# A minibinder against damage-inducible protein DinB

The target is damage-inducible protein DinB from Bacilli.

Target sequence: MYRKVEDFIEEWNASSAGTLNVIKAITDDKLDQAIVEGHNSLGWLAWHLVGAAGLFGGFTGMKIEVPAHTEPVPTNVEDIVKAYEKVMDSFQTETAKLTDESLTEKVPAFGTEIVRGKLLRTLIDHQTHHRGQMTVLLRQAGLAVPGVMGPTKEMA

Starting binder: SDEEKKRIIKDLEDKLKKIKDYFDENPDDSEEAPFDKLDPLIEASYYYKKLGNLSYDEVNKALKKAFQ

Predicted complex (target, then binder):
Amino acid sequence: MYRKVEDFIEEWNASSAGTLNVIKAITDDKLDQAIVEGHNSLGWLAWHLVGAAGLFGGFTGMKIEVPAHTEPVPTNVEDIVKAYEKVMDSFQTETAKLTDESLTEKVPAFGTEIVRGKLLRTLIDHQTHHRGQMTVLLRQAGLAVPGVMGPTKEMA
Amino acid sequence: SDEEKKRIIKDLEDKLKKIKDYFDENPDDSEEAPFDKLDPLIEASYYYKKLGNLSYDEVNKALKKAFQ
């Protein structure tokens, strides 16, 4: 869990920038790419991460600007990119509502009560998990895979 | 419409109950809920928030009800 707001801000900024780069690597014609037929696609995963960031932000007391509806998944990558950028902009301003003391408080979330700092850790872990799935799908689609957790050939 | 929104919310509640029944039958999974079980909670919460025009507190209450 996070106990220092500055630690969350630093990790969210790095994590969200990496996720945005992965989303930007998708092309419109590859939004339907999935590991096998019937599994979650690149488009679905990207859109899911937009909605999830808004939801975790909201349960932790931040007003995150997210699209009005989880469905349908946009048919063009630019709309997903713009939505994720709005999420990032919202976090930039809304983290001022967080205090180190508030991170140890339990808040109503997901039908129970969860410590705010744990929800913020779960947000990062959830983003990282699905972003990892997306990097595999990018390779399957023949698309470039940007660096998100360390240097890659593309970053060098 | 309000009736269409109520129908959609009820359908989500029915799906969430199936997930709860899964966790009741598989209690070891509930301690470290996999993200594939967390994701339906995220989707339902987002749907309640946006389509139902609910506050985050109201979303949490709807999820609690679905897990009873």
């Amino acid at each position: 869990m996070y106990r220092k707001v500055e630690d969350f801000i630093e990790e969210w900024n790095a994590s969200s920038a990496g996720t945005l780069n992965v989303i930007k690597a998708i092309t419109d014609d590859k939004l339907d790419q999935a590991i096998v037929e019937g599994h979650n696609s690149l488009g679905w995963l990207a859109w899911h991460l937009v909605g999830a960031a808004g939801l975790f932000g909201g349960f932790t007391g931040m007003k995150i600007e997210v699209p009005a509806h989880t469905e349908p998944v946009p048919t063009n990558v630019e709309d997903i990119v713009k939505a994720y950028e709005k999420v990032m902009d919202s976090f930039q301003t809304e983290t001022a509502k967080l205090t180190d003391e508030s991170l140890t408080e339990k808040v109503p979330a997901f039908g129970t009560e969860i410590v705010r700092g744990k929800l913020l850790r779960t947000l990062i872990d959830h983003q990282t998990h699905h972003r990892g799935q997306m990097t595999v799908l990018l390779r399957q689609a023949g698309l470039a895979v940007p660096g998100v957790m360390g240097p890659t050939k593309e970053m060098a | 419409s309000d009736e269409e929104k109520k129908r959609i919310i009820k359908d989500l509640e029915d799906k969430l109950k199936k997930i709860k029944d899964y966790f009741d039958e598989n209690p070891d999974d509930s301690e470290e809920a996999p993200f594939d079980k967390l994701d339906p909670l995220i989707e339902a919460s987002y749907y309640y928030k946006k389509l139902g025009n609910l506050s985050y507190d109201e979303v949490n209450k709807a999820l609690k009800k679905a897990f009873q």

Every structure described here, and every gain, loss or neutral effect, is computed rather than measured.

## The binder's second and third helices

Step 1 changes binder Leu38 to Val and Asp39 to Thr in the second helix. Their original contacts are unknown, because the starting design cannot be placed reliably on the target. If these edits were made, binding would probably be compromised. The variant is also unplaced, so the structures offer no reason, and the start remains the incumbent, the best design so far.

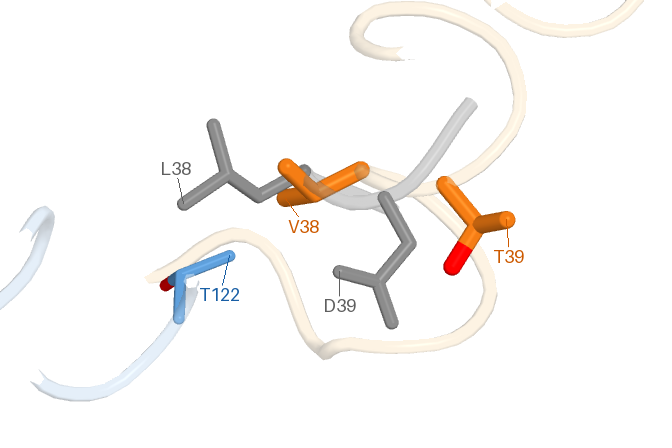
Leu38 to Val and Asp39 to Thr near target Thr122, with the old binder laid onto the new pose, old side chains gray, new ones orange and target residues blue. These views use one predicted model apiece and draw its polar contacts as dashes; only those that persist from model to model count as bonds in the text.

Step 2 changes Asn60 to Thr and Phe67 to Ser in the third helix, again without known partners. Under these edits, the interface is predicted to weaken. No dependable pose emerges to explain why.

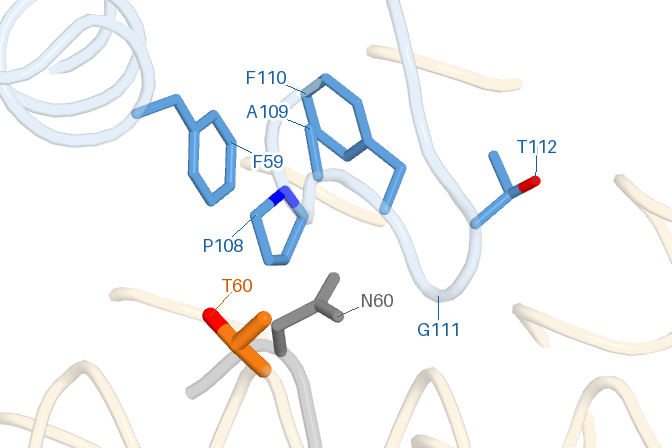
Asn60 to Thr beside target Phe59 and Pro108 through Thr112.

Step 3 changes Glu43 to Val and Ser45 to Asp in the still unplaced second helix. This binder is expected to stick less well than the incumbent. The edits relocate a negative charge, but its surroundings remain uncertain.

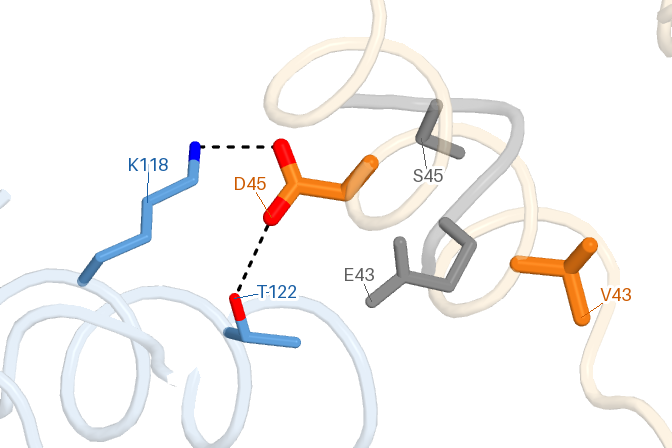
Glu43 to Val and Ser45 to Asp near target Lys118 and Thr122, with the old binder laid onto the new pose.

Step 4 changes Phe35 to Tyr and Lys50 to Asp, toward opposite ends of the same helix. Predicted affinity increases greatly, and the variant becomes the incumbent. It now has a defined pose: Tyr35 rests against target Asp125, His126 and His129 and hydrogen-bonds to the His126 backbone, while Asp50 meets target Ala68 and Thr70 and bonds to the His69 backbone. Tyrosine plausibly suits its polar neighbours, and aspartate can accept a backbone hydrogen bond where lysine cannot, but neither edit can be credited alone.

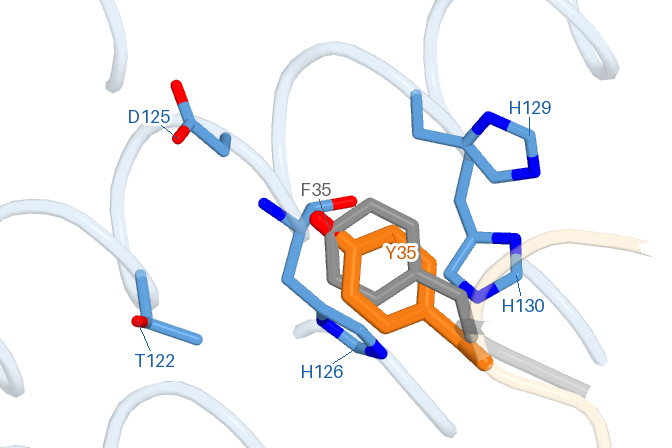
Phe35 to Tyr among target Asp125, His126, His129 and His130.

## Contacts with the target's loops and histidines

Step 5 changes Leu63 to Gln in the third helix, where leucine lies against target Phe59 and Phe110. The edit weakens predicted affinity. Glutamine keeps the Phe110 contact and bonds to the backbone of target Phe110 and Gly111, but leaves Phe59, and binder Tyr35 loses its hydrogen bond. The new polar bonds apparently do not repay the loss of hydrophobic packing.

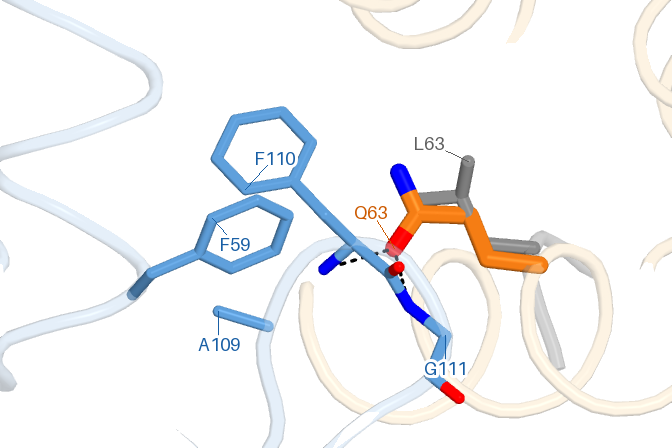
Leu63 to Gln beside target Phe59, Phe110 and Gly111.

Step 6 combines Tyr46 to Phe with Leu63 to Val. Tyr46 covers target Gly51, Gly54, Leu55, Val66 and His69, while Leu63 spans the two phenylalanines. With these edits, binding would probably suffer. Phe46 retains the tyrosine's partners, whereas Val63 touches target Phe110 and Gly111 but misses Phe59, and the bond from binder Tyr35 again disappears. The parallel with step 5 points to valine's shorter reach, although that edit is not isolated.

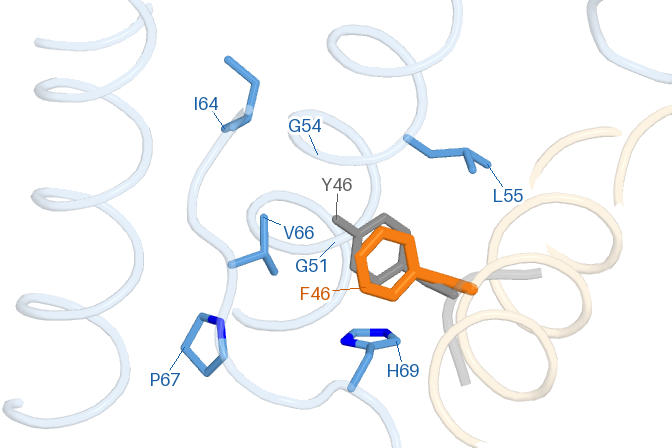
Tyr46 to Phe against target Gly51, Gly54, Leu55, Val66 and His69.

Step 7 changes Tyr35 to Leu and Glu43 to Ala. Tyr35 sits by target Asp125, His126 and His129, and Glu43 lies against target Trp44 and His48, hydrogen-bonding to the latter. The modelled interface becomes much weaker. The binder no longer settles into a reliable pose, suggesting that the aromatic ring, the carboxylate or both help to anchor it.

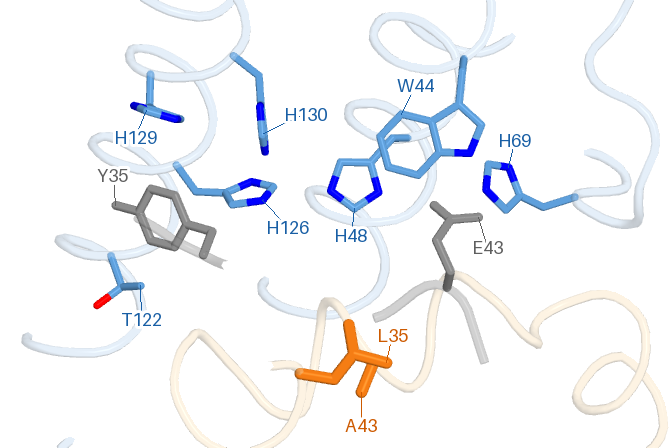
Tyr35 to Leu and Glu43 to Ala, laid onto the earlier pose near target Trp44, His48, His126 and His129.

Step 8 changes Glu43 to Lys and Asp50 to Glu, the residues bonded to target His48 and the His69 backbone, respectively. This binder is predicted to hold far less well than the incumbent. Its placement is again uncertain. Reversing one charge and lengthening the other side chain could each disrupt a hydrogen bond that depends on precise geometry.

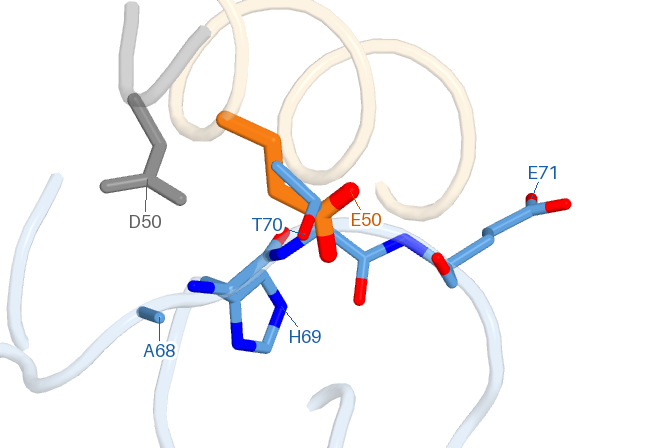
Asp50 to Glu, laid onto the earlier pose beside target Ala68 through Glu71.

## The surface around target Leu55

Step 9 changes only Ser45 to Ala, at a position touching target Leu55. Computed affinity falls sharply relative to the incumbent. Alanine keeps that contact, so the local packing does not explain the result. Elsewhere, binder Ile42 gains target Phe56, but binder Pro34 loses target His129, and binder Tyr46 loses target Gly54 and Leu55. The helix may therefore be seated differently.

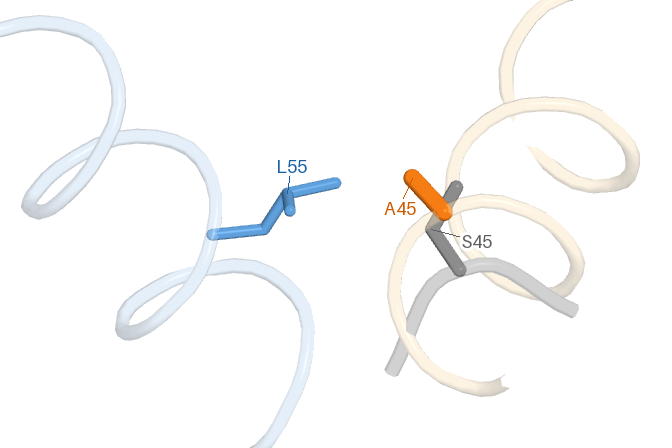
Ser45 to Ala beside target Leu55.

Step 10 changes Pro34 to Arg and Tyr46 to Leu. The proline touches target His129, and the tyrosine covers the patch around target Leu55. The pair improves predicted affinity and is carried forward. Arg34 only grazes target Thr122, while Leu46 retains target Gly51, Leu55 and His69. Binder Ile42 and Glu43 gain contact with target Phe56 and His69, respectively. The smaller leucine may let the helix settle closer, though replacing proline could also contribute. Binder Tyr35 loses its backbone bond here too, so that bond appears dispensable.

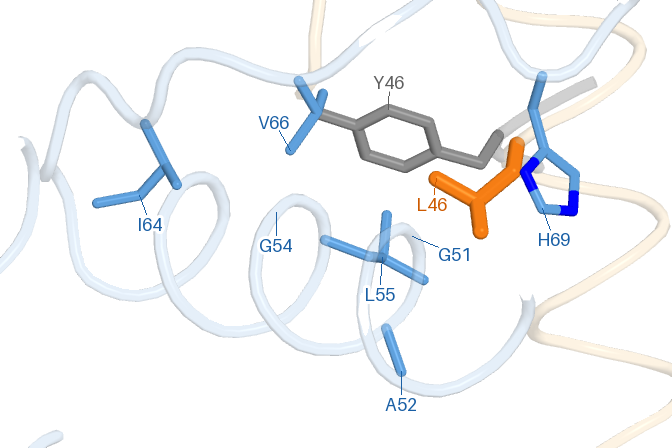
Tyr46 to Leu among target Gly51, Gly54, Leu55, Val66 and His69.

Step 11 changes Tyr56 to Ser and Phe67 to Arg in the third helix. Tyr56 lies across target Leu55, Gly58 and Phe59 and bonds to the Gly54 backbone, whereas Phe67 merely brushes target Phe110. Were these edits made, binding would probably be severely compromised. Ser56 scarcely reaches target Gly58, and Arg67 rests on target Gly111. Lost bulk at position 56 is the likelier cause, since glycines leave an open surface for a large side chain to cover.

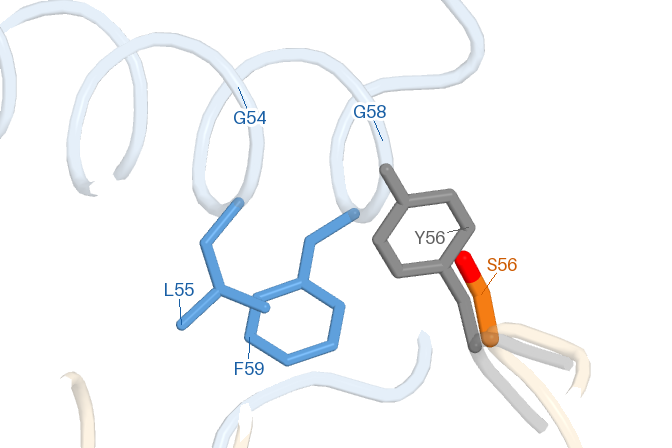
Tyr56 to Ser opposite target Gly54, Leu55, Gly58 and Phe59.

Step 12 changes Tyr56 to Phe, removing the hydroxyl that bonds to target Gly54. The predicted interface becomes neither appreciably stronger nor weaker, and the incumbent stays. The ring still covers target Leu55, Gly58 and Phe59, which suggests that packing matters more here than the hydrogen bond.

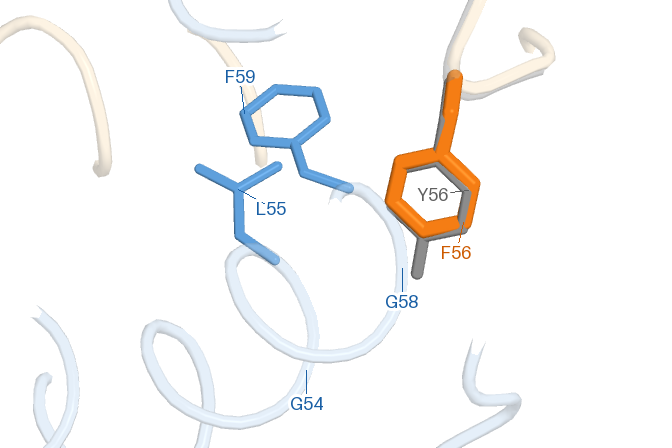
Tyr56 to Phe against target Gly54, Leu55, Gly58 and Phe59.

Step 13 pairs Ile42 to Gly with Ser45 to Ala. Ile42 nestles among target His48, Ala52, Leu55, Phe56, Phe110 and His126, and Ser45 adjoins Leu55. This binder is expected to stick less well than the incumbent. Gly42 hardly meets Leu55, and Ala45 makes no lasting contact. Glycine probably leaves a cavity and loosens the helix, but step 9 shows that the alanine can carry a cost of its own.

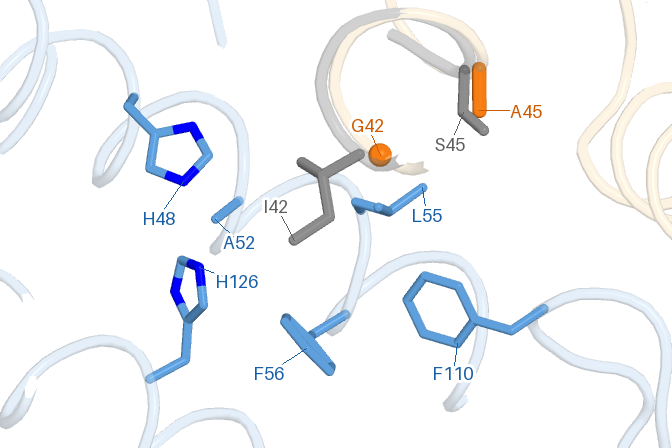
Ile42 to Gly and Ser45 to Ala among target His48, Ala52, Leu55, Phe56, Phe110 and His126.

Step 14 changes Ser1 to Gly, at a terminus with no persistent target contact, and repeats Tyr56 to Phe beside target Gly54. Predicted affinity roughly matches that of the incumbent, which is retained. Binder Phe56 packs as in step 12 and Gly1 stays free, consistent with a terminus that plays little part.

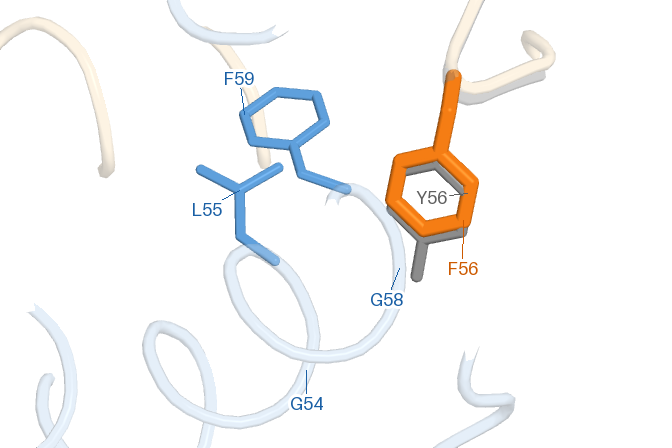
Tyr56 to Phe beside target Gly54, Leu55, Gly58 and Phe59.

Step 15 changes Tyr35 to Phe and Leu46 to Lys. Tyr35 now touches target His126 and His129, and Leu46 touches target Gly51, Leu55 and His69. These edits greatly weaken computed affinity. Phe35 keeps both histidines and adds target Asp125, but Lys46 loses Leu55. Binder Glu43 loses its packing and hydrogen bond with target His69, although binder Asp50 now leans on that residue and binder Arg34 bonds to target Thr122. A charge on a largely nonpolar patch is a plausible cause, though the missing hydroxyl may also count.

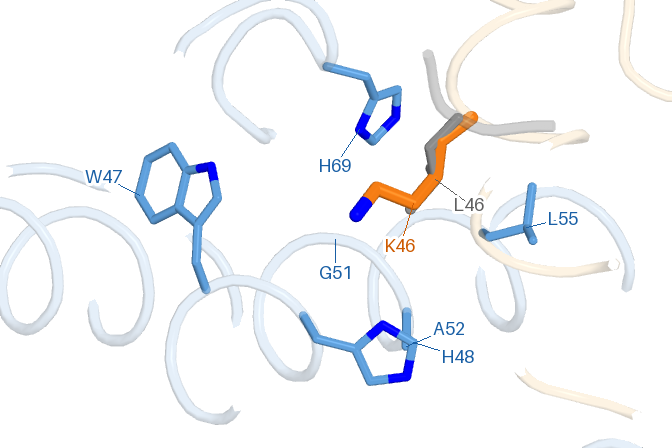
Leu46 to Lys among target His48, Gly51, Leu55 and His69.

## The flanks of the interface

Step 16 changes Pro40 to Lys, at a second-helix position with no stable target contact. If this edit were made, binding would probably improve, and the variant becomes the incumbent. Lys40 also stays clear of the target, but nearby binder Leu38 gains contact with target His126. Proline lacks the amide hydrogen that helices use for backbone bonding, so replacing it may give a more regular binding helix.

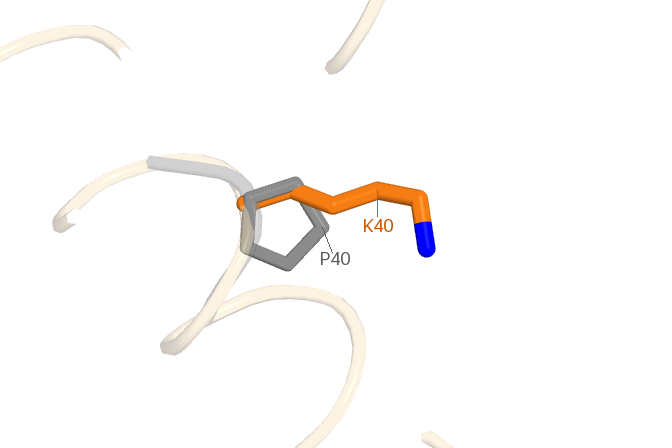
Pro40 to Lys, with no target residue close enough to be drawn.

Step 17 changes Tyr56 to Leu, replacing the ring that covers target Leu55, Gly58 and Phe59. Under this edit, the modelled interface is about as strong as before, and the incumbent stands. Leu56 keeps Gly58 and Phe59 but gives up Leu55 and the bond to target Gly54. Binder Ser45 also leaves Leu55, while binder Asn60 gains a bond to the target's Gly111 backbone. A sizeable hydrophobic side chain thus seems sufficient at position 56.

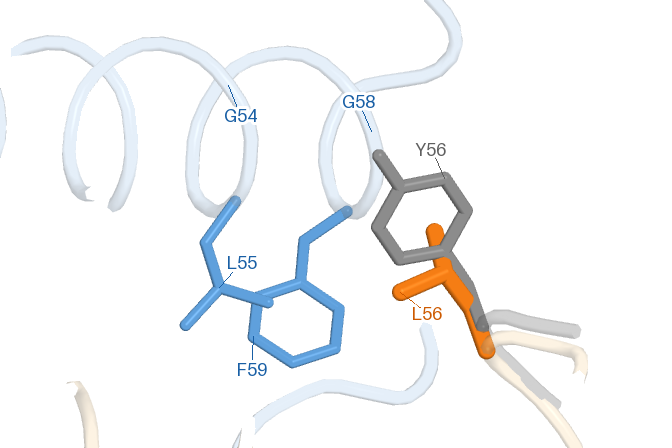
Tyr56 to Leu opposite target Gly54, Leu55, Gly58 and Phe59.

## The interface as a whole

The best design is that of step 16, which is predicted to bind far better than the start. It carries Pro34 to Arg, Phe35 to Tyr, Pro40 to Lys, Tyr46 to Leu and Lys50 to Asp, and its interface is modelled with confidence.

Final binder: SDEEKKRIIKDLEDKLKKIKDYFDENPDDSEEARYDKLDKLIEASLYYKDLGNLSYDEVNKALKKAFQ

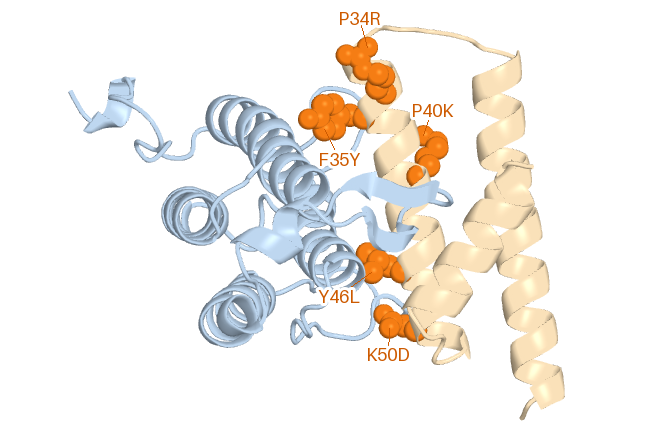
The final complex, with the target pale blue, the binder pale orange and side chains that differ from the start shown as orange spheres.

The predictions favor a second helix with a hydrophobic centre, in which binder Ile42 and Leu46 cover the surface around target Leu55 and serine is kept at position 45. Around this centre they favor aromatic and acidic partners for the target's histidines. Binder Tyr35 meets His126 and His129, Asp39 bonds to His48, His126 and His130, Glu43 bonds to His48 and His69, and Asp50 bonds to the His69 backbone. Most of these preferences rest on paired edits and modelled contacts.

On the third helix, the predictions favor Tyr, Phe or Leu at position 56, asparagine at 60 to bond with the backbone of target Pro108 and Phe110, and leucine at 63 against Phe110. They disfavor proline at 40, alanine at 45 and glutamine at 63. Less directly, they also argue against very small side chains at 42 or 56, lysine at 46 and removal of the acid at 43.